# Fitting a nanobody to a mixed surface on a minor tail protein

A surface that mixes oily and polar side chains asks for conflicting things. Hydrophobic groups favor being covered, while amides and charges give up water readily only when offered a suitable partner. This site on the minor tail protein of an unclassified Rogerhendrixvirus has both kinds, spread over a helix and the neighboring loops and strands.

The target sequence, possibly one domain of the protein: MNGAAPAAYQKLPVVVHAVQWQGDNLEVVQQFVGIMTNMDGDASTVRFEPPGAVDDEGEVIWDDGLAHLWVEANLAWLPIELGEWILKDRLGFYPCKDEMFQTTYREADL

The starting binder, a 114-residue nanobody: QVQLQESGGGLVQAGGSLRLSCAASGSIKSNDIVGWYRQAPGKQREFVAISLDEITNYAGSVKGRFTISRDNAKNTVYLQMNSLEPEDTAVYYCNVIIKNEIYWGQGTQVTVSA

All structures and outcomes here come from computation, not experiment. Residues are numbered sequentially along each chain, without an antibody numbering scheme.

In the starting model, the binder's CDR3 lies against V28 and Q31 on the target's helix, while CDR2 covers the target's H17 and I35. Each change is made to the working design, the best so far, and compared with it.

## Design 1: I55L

For the I55L variant, predicted affinity holds about steady. The binder's I55, in CDR2, only grazes the target's I35 and K88, and leucine rests against the target's M36 instead. Nearby, the binder's N57 moves its hydrogen bond from the backbone of target I35 to that of G34. Trading one hydrophobic isomer for another seems to rearrange contacts without adding much, so isoleucine stays.

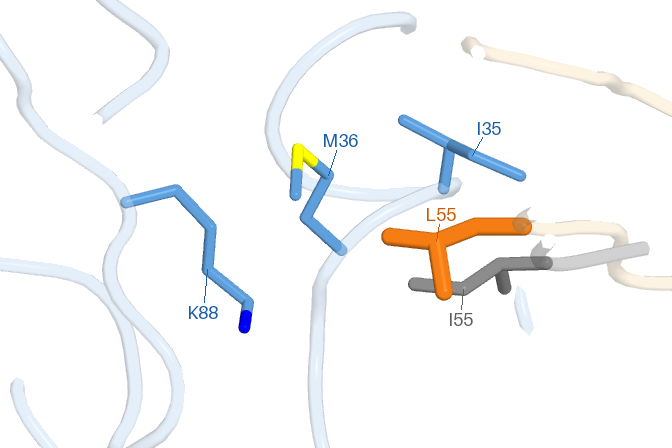
I55L with the target's I35, M36 and K88, showing the old side chain in gray, the new one in orange and target residues in blue. Throughout, dashed lines are the polar contacts of just the one model drawn; the text counts only contacts that most of the models share.

## Design 2: N100Y

Once N100Y is in the sequence, affinity is expected to be lower. The binder's N100, in CDR3, hydrogen-bonds to the target's loop residues Q22 and N25. The tyrosine variant has no reliable pose, so its contacts are unknown, but a large ring may be a poor substitute for a compact amide. The change is dropped.

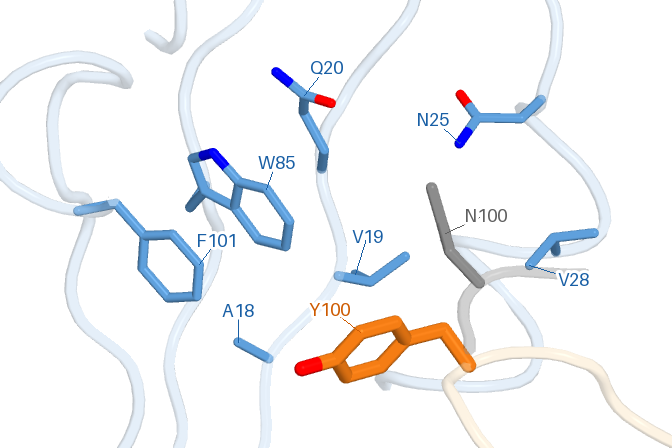
N100Y with nearby target residues, including V19, Q20, N25 and V28.

## Design 3: N100R

A first look at N100R predicts that it hurts binding badly. Arginine can donate hydrogen bonds, but it is much longer than asparagine and brings a positive charge to the target's neutral Q22 and N25. The model cannot place this variant with confidence, so a mismatch of reach and charge is only an inference. Asparagine remains.

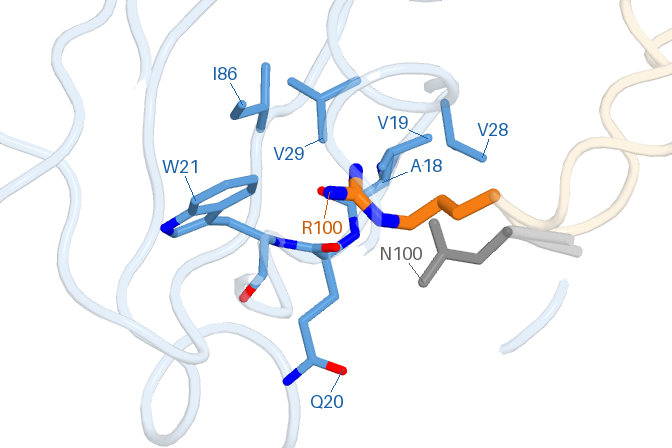
N100R laid onto the earlier design's pose, near the target's V19, Q20, W21 and V28.

## Design 4: N95T

N95T probably leaves the binder holding the target far less tightly, according to the prediction. The binder's N95, at the base of CDR3, hydrogen-bonds to the target's Q31. Threonine is polar too, but it is shorter and branches near the backbone, so its hydroxyl may not reach. No trustworthy pose is available to check this, and N95 is kept.

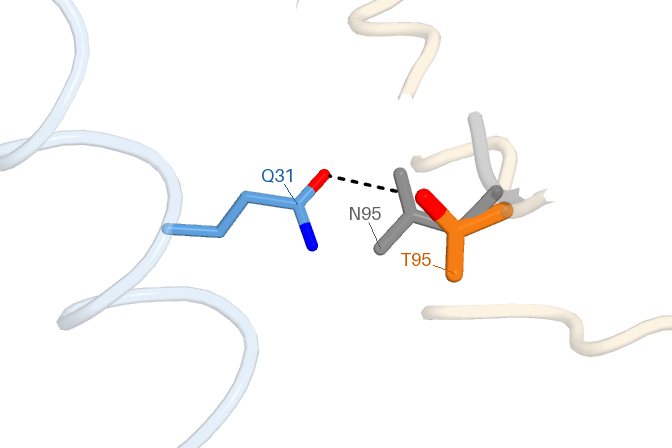
N95T with the target's Q31.

## Design 5: N100S

The N100S variant's computed affinity appears lower than the working design's. Serine is small and polar, yet it lacks the amide that the binder's N100 offers to the target's Q22 and N25. The pose is again uncertain. Excess bulk is evidently not the only problem at this position, and the change is set aside.

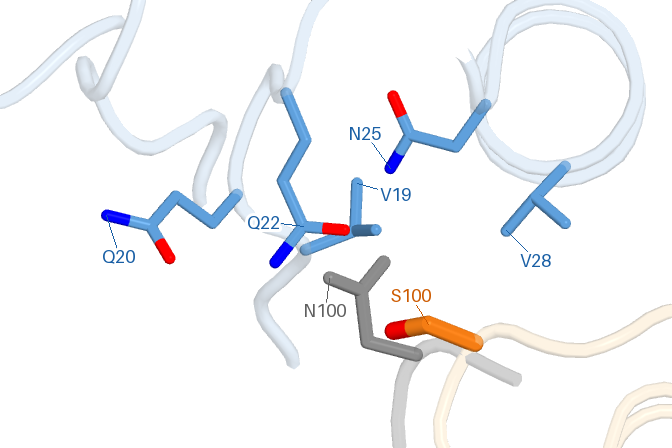
N100S with the target's V19, Q20, Q22, N25 and V28.

## Design 6: L52Q

With L52Q, the binder is predicted to bind much less strongly. Its L52, in CDR2, lies against the target's H17 and I35. Glutamine puts a water-loving amide where a hydrocarbon covered those side chains, which plausibly spoils a hydrophobic patch, although the variant yields no dependable pose. Leucine stays.

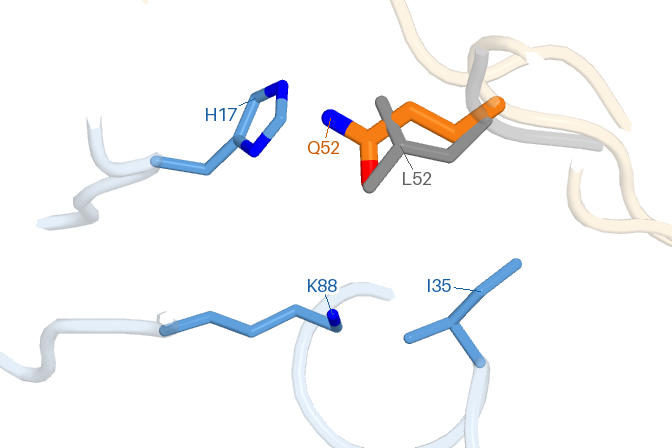
L52Q laid onto the earlier design's pose, near the target's H17, I35 and K88.

## Design 7: I55D

For the I55D variant, predicted affinity improves. Where the binder's isoleucine merely brushed the target's I35 and K88, aspartate packs against I35 and forms a salt bridge with K88. Elsewhere, binder L52 reaches target F32, binder N57 hydrogen-bonds to the backbone of target G34, and binder G60 makes a backbone hydrogen bond with target G41.

Since leucine made little difference here, pairing a negative charge with the lysine is the likeliest source of the gain. This becomes the working design.

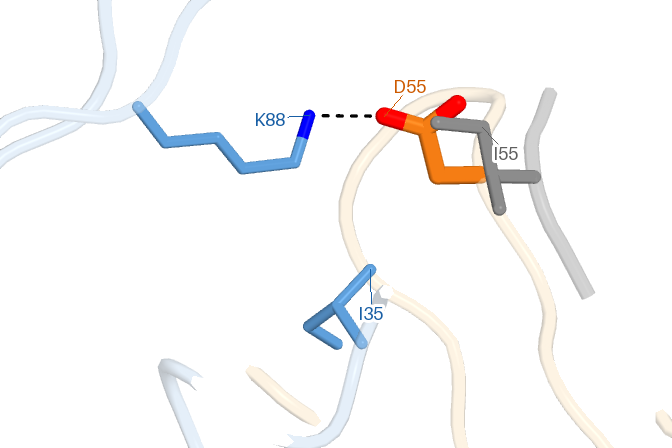
I55D with the target's I35 and K88.

## Design 8: I50T

With I50T in the sequence, modelled affinity is higher. The binder's I50, in CDR2, packs against the target's Q31 and I35. Threonine keeps the branched shape but adds a hydroxyl, which hydrogen-bonds to Q31. That glutamine also gains packing from the binder's I33 and a hydrogen bond from the backbone of its V34.

Some contacts disappear: binder F47 with target A43, G60 with target G41, and I102 with target E27. Better polar partners for Q31 seem to outweigh them, and the working design now carries I50T/I55D.

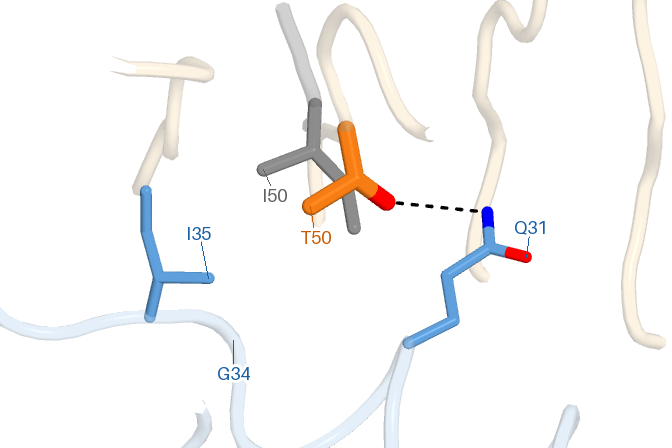
I50T with the target's Q31, G34 and I35.

## Design 9: I97V

At a glance, I97V seems to hurt predicted binding. The binder's I97, in CDR3, spans the target's V28 and Q31, while valine, a carbon smaller, reaches only V28. Q31 also loses its hydrogen bond to the binder's V34 backbone, along with both hydrogen bonding and packing from framework residue Y37. The extra carbon may help hold the glutamine among its partners, so isoleucine is retained.

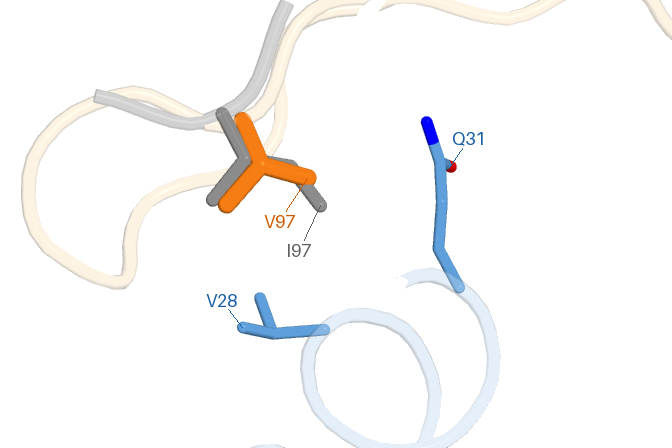
I97V with the target's V28 and Q31.

## Design 10: N100V

In the model, N100V probably leaves the binder gripping the target far less tightly. Valine cannot replace asparagine's hydrogen bonds to the target's Q22 and N25, and it makes only glancing contact with the target's V28. The binder's V34 backbone also lets go of target Q31. With large, charged, small and hydrophobic replacements all faring worse, asparagine's combination of size and polarity looks like the best fit, and it stays.

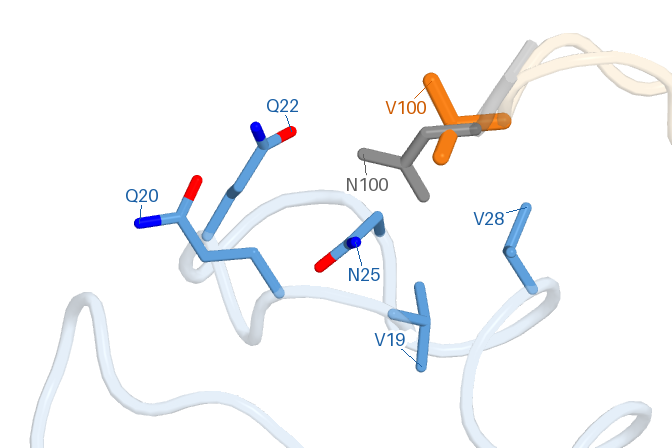
N100V with the target's V19, Q20, Q22, N25 and V28.

## Design 11: Y58I

The Y58I variant's predicted affinity seems about the same as the working design's. The binder's Y58, in CDR2, hardly meets the target's I35, and isoleucine is similarly remote from the target's A43, so neither side chain appears to contribute much.

Curiously, binder N100 loses its hydrogen bonds to target Q22 and N25 at no evident cost. Those bonds alone may therefore not explain why position 100 is so sensitive. The change is not adopted.

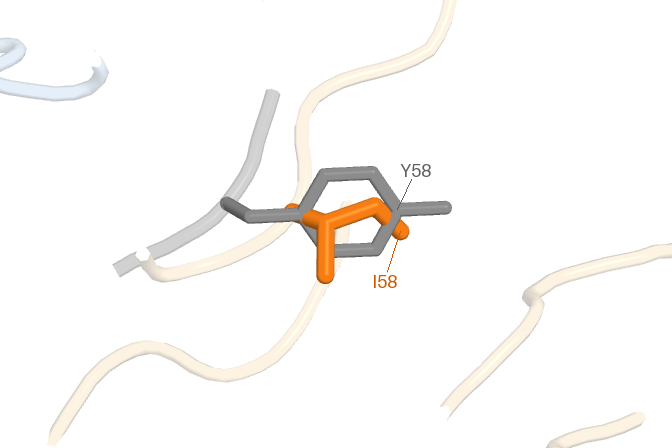
Y58I, with no target residue close enough to be drawn.

## Design 12: N57G

If the binder is changed by N57G, it is expected to bind more strongly. Its N57, in CDR2, packs against the target's G34 and I35 and hydrogen-bonds to the I35 backbone. Glycine gives this up and only skims the target's G34, M36 and A43. However, binder I33 now packs against target I35, and framework residue F47 against target A43 and S44.

Removing the side chain, or freeing the backbone, may let the wider surface settle into place. The working design becomes I50T/I55D/N57G.

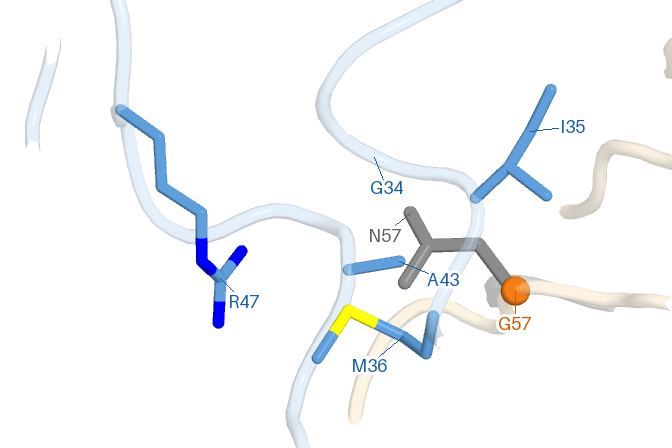
N57G with the target's G34, I35, M36, A43 and R47.

## Design 13: T56K

For the T56K variant, computed affinity is essentially unchanged. The binder's T56, in CDR2, hydrogen-bonds to the target's M36 backbone to backbone, and lysine does the same. Binder K63 loses its packing against target D40, with little apparent effect. A main-chain contact can survive very different side chains, which probably explains the tolerance. Threonine stays.

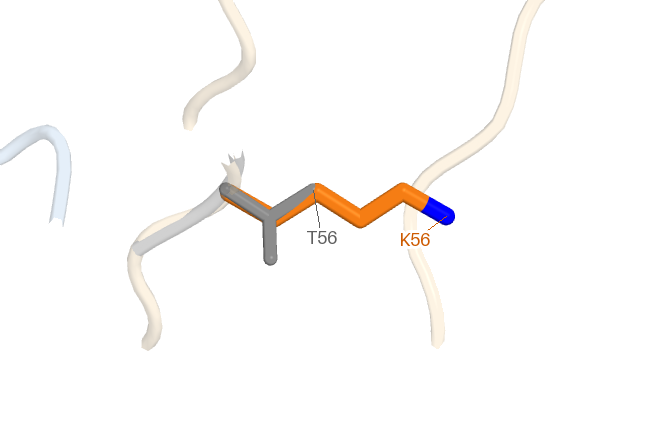
T56K, with no target residue near enough to be shown.

## Design 14: G35H

Once G35H is introduced, predicted affinity is much lower. The binder's G35, in CDR1, has only marginal contact with the target's Q31, whereas histidine packs against it and hydrogen-bonds to it. Binder D53 also gains a hydrogen bond to target H17, and binder I102 packs against target E27.

But Q31 loses its packing with the binder's I33 and its hydrogen bonds to T50 and the V34 backbone. The ring seems to displace a better arrangement than it provides, so glycine is kept.

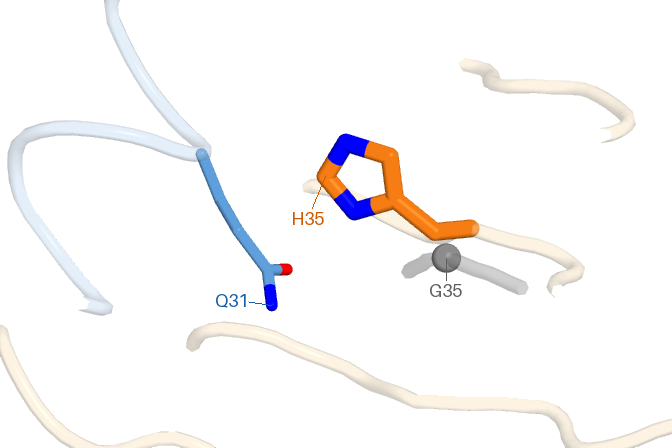
G35H with the target's Q31.

## Design 15: G35M

A quick check of G35M predicts serious harm to binding. Methionine is flexible and hydrophobic, but it still adds bulk beside the target's Q31, where the binder had none. No convincing pose emerges. Together with the histidine result, this suggests that glycine's value lies in the room it leaves, and the change is rejected.

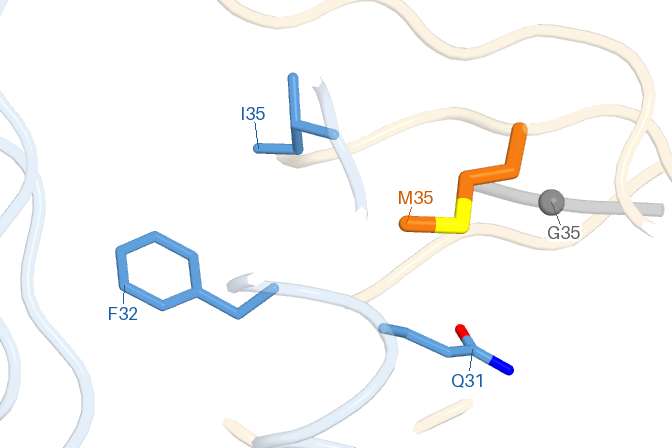
G35M with the target's Q31, F32 and I35.

## Design 16: D55L

D55L probably leaves the binder less tightly bound, by prediction. Leucine packs against the target's I35 and K88 but cannot keep aspartate's salt bridge to that lysine. Binder D53 meanwhile trades packing against target H17 for a hydrogen bond. As in the earlier changes at position 55, charge pairing appears to be worth more than hydrophobic contact. Aspartate remains.

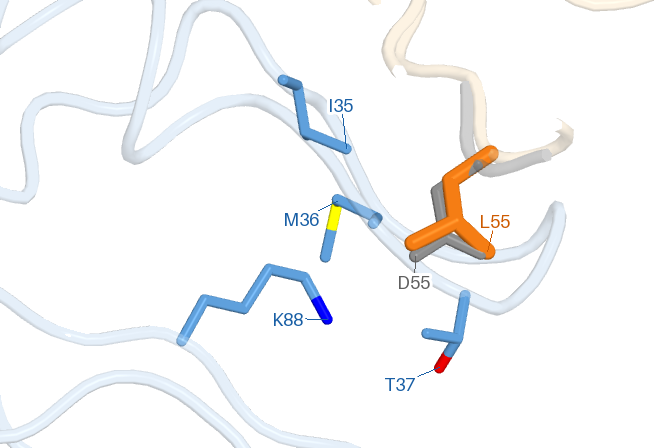
D55L with the target's I35, M36, T37 and K88.

## Design 17: N31Y

Compared with the working design, the N31Y variant seems to have lower predicted affinity. The binder's N31, in CDR1, only brushes the target's H17, while tyrosine packs against L110 at the end of the target chain. Binder I102 and W104 also gain contact with target E27.

In exchange, binder D53 stops packing against target H17, and binder K63 loses its packing and hydrogen bonding with target D40. The binder may be shifting to accommodate the ring, though the contacts do not settle the cause. The change is not kept.

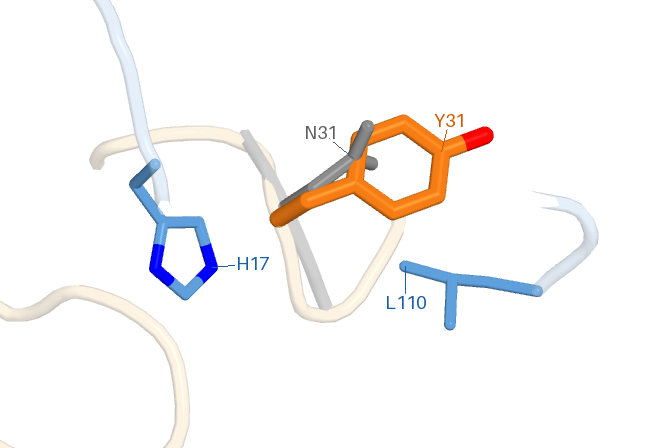
N31Y with the target's H17 and L110.

## The resulting binder

The best design overall is I50T/I55D/N57G, with a confidently modelled interface and far better predicted binding than the starting nanobody.

Its sequence: QVQLQESGGGLVQAGGSLRLSCAASGSIKSNDIVGWYRQAPGKQREFVATSLDEDTGYAGSVKGRFTISRDNAKNTVYLQMNSLEPEDTAVYYCNVIIKNEIYWGQGTQVTVSA

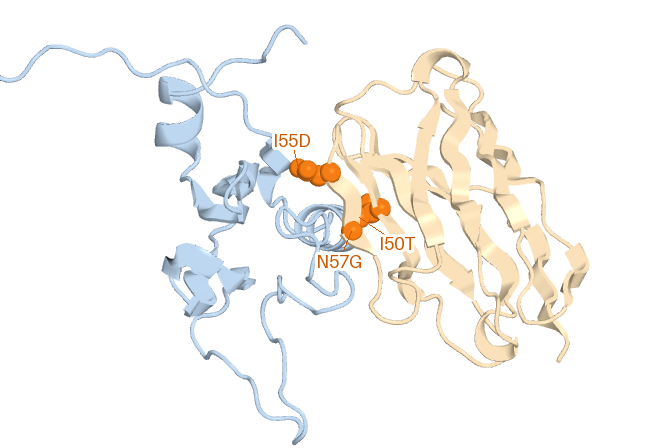
The whole final complex, with the target in pale blue, the binder in pale orange and side chains that differ from the start as orange spheres.

## What this target wants

The predictions favor an interface built around the target's Q31. The binder hydrogen-bonds to it through Y37, T50, N95 and the V34 backbone, and packs against it with I33 and I97. Position 50 does better with a small hydroxyl side chain, 95 prefers asparagine to threonine, and 97 benefits from isoleucine's full length. Glycine at binder position 35 leaves room for all of this.

Around that center, the models favor hydrophobic leucine at binder position 52, against the target's H17, F32 and I35, and negative aspartate at 55, opposite the target's K88. They prefer asparagine at 100, near the target's Q22 and N25, and glycine at 57, which accompanies closer framework contact with the target's A43 and S44. Binder positions 56 and 58 make backbone hydrogen bonds in the final model and tolerate the replacements tried.

The predictions argue against bulk at binder positions 31 and 35, a polar amide at 52, a hydrophobic residue at 55 and every replacement tried at 100. Above all, they disfavor adding a contact to the target's Q31 at the expense of the partners it already has.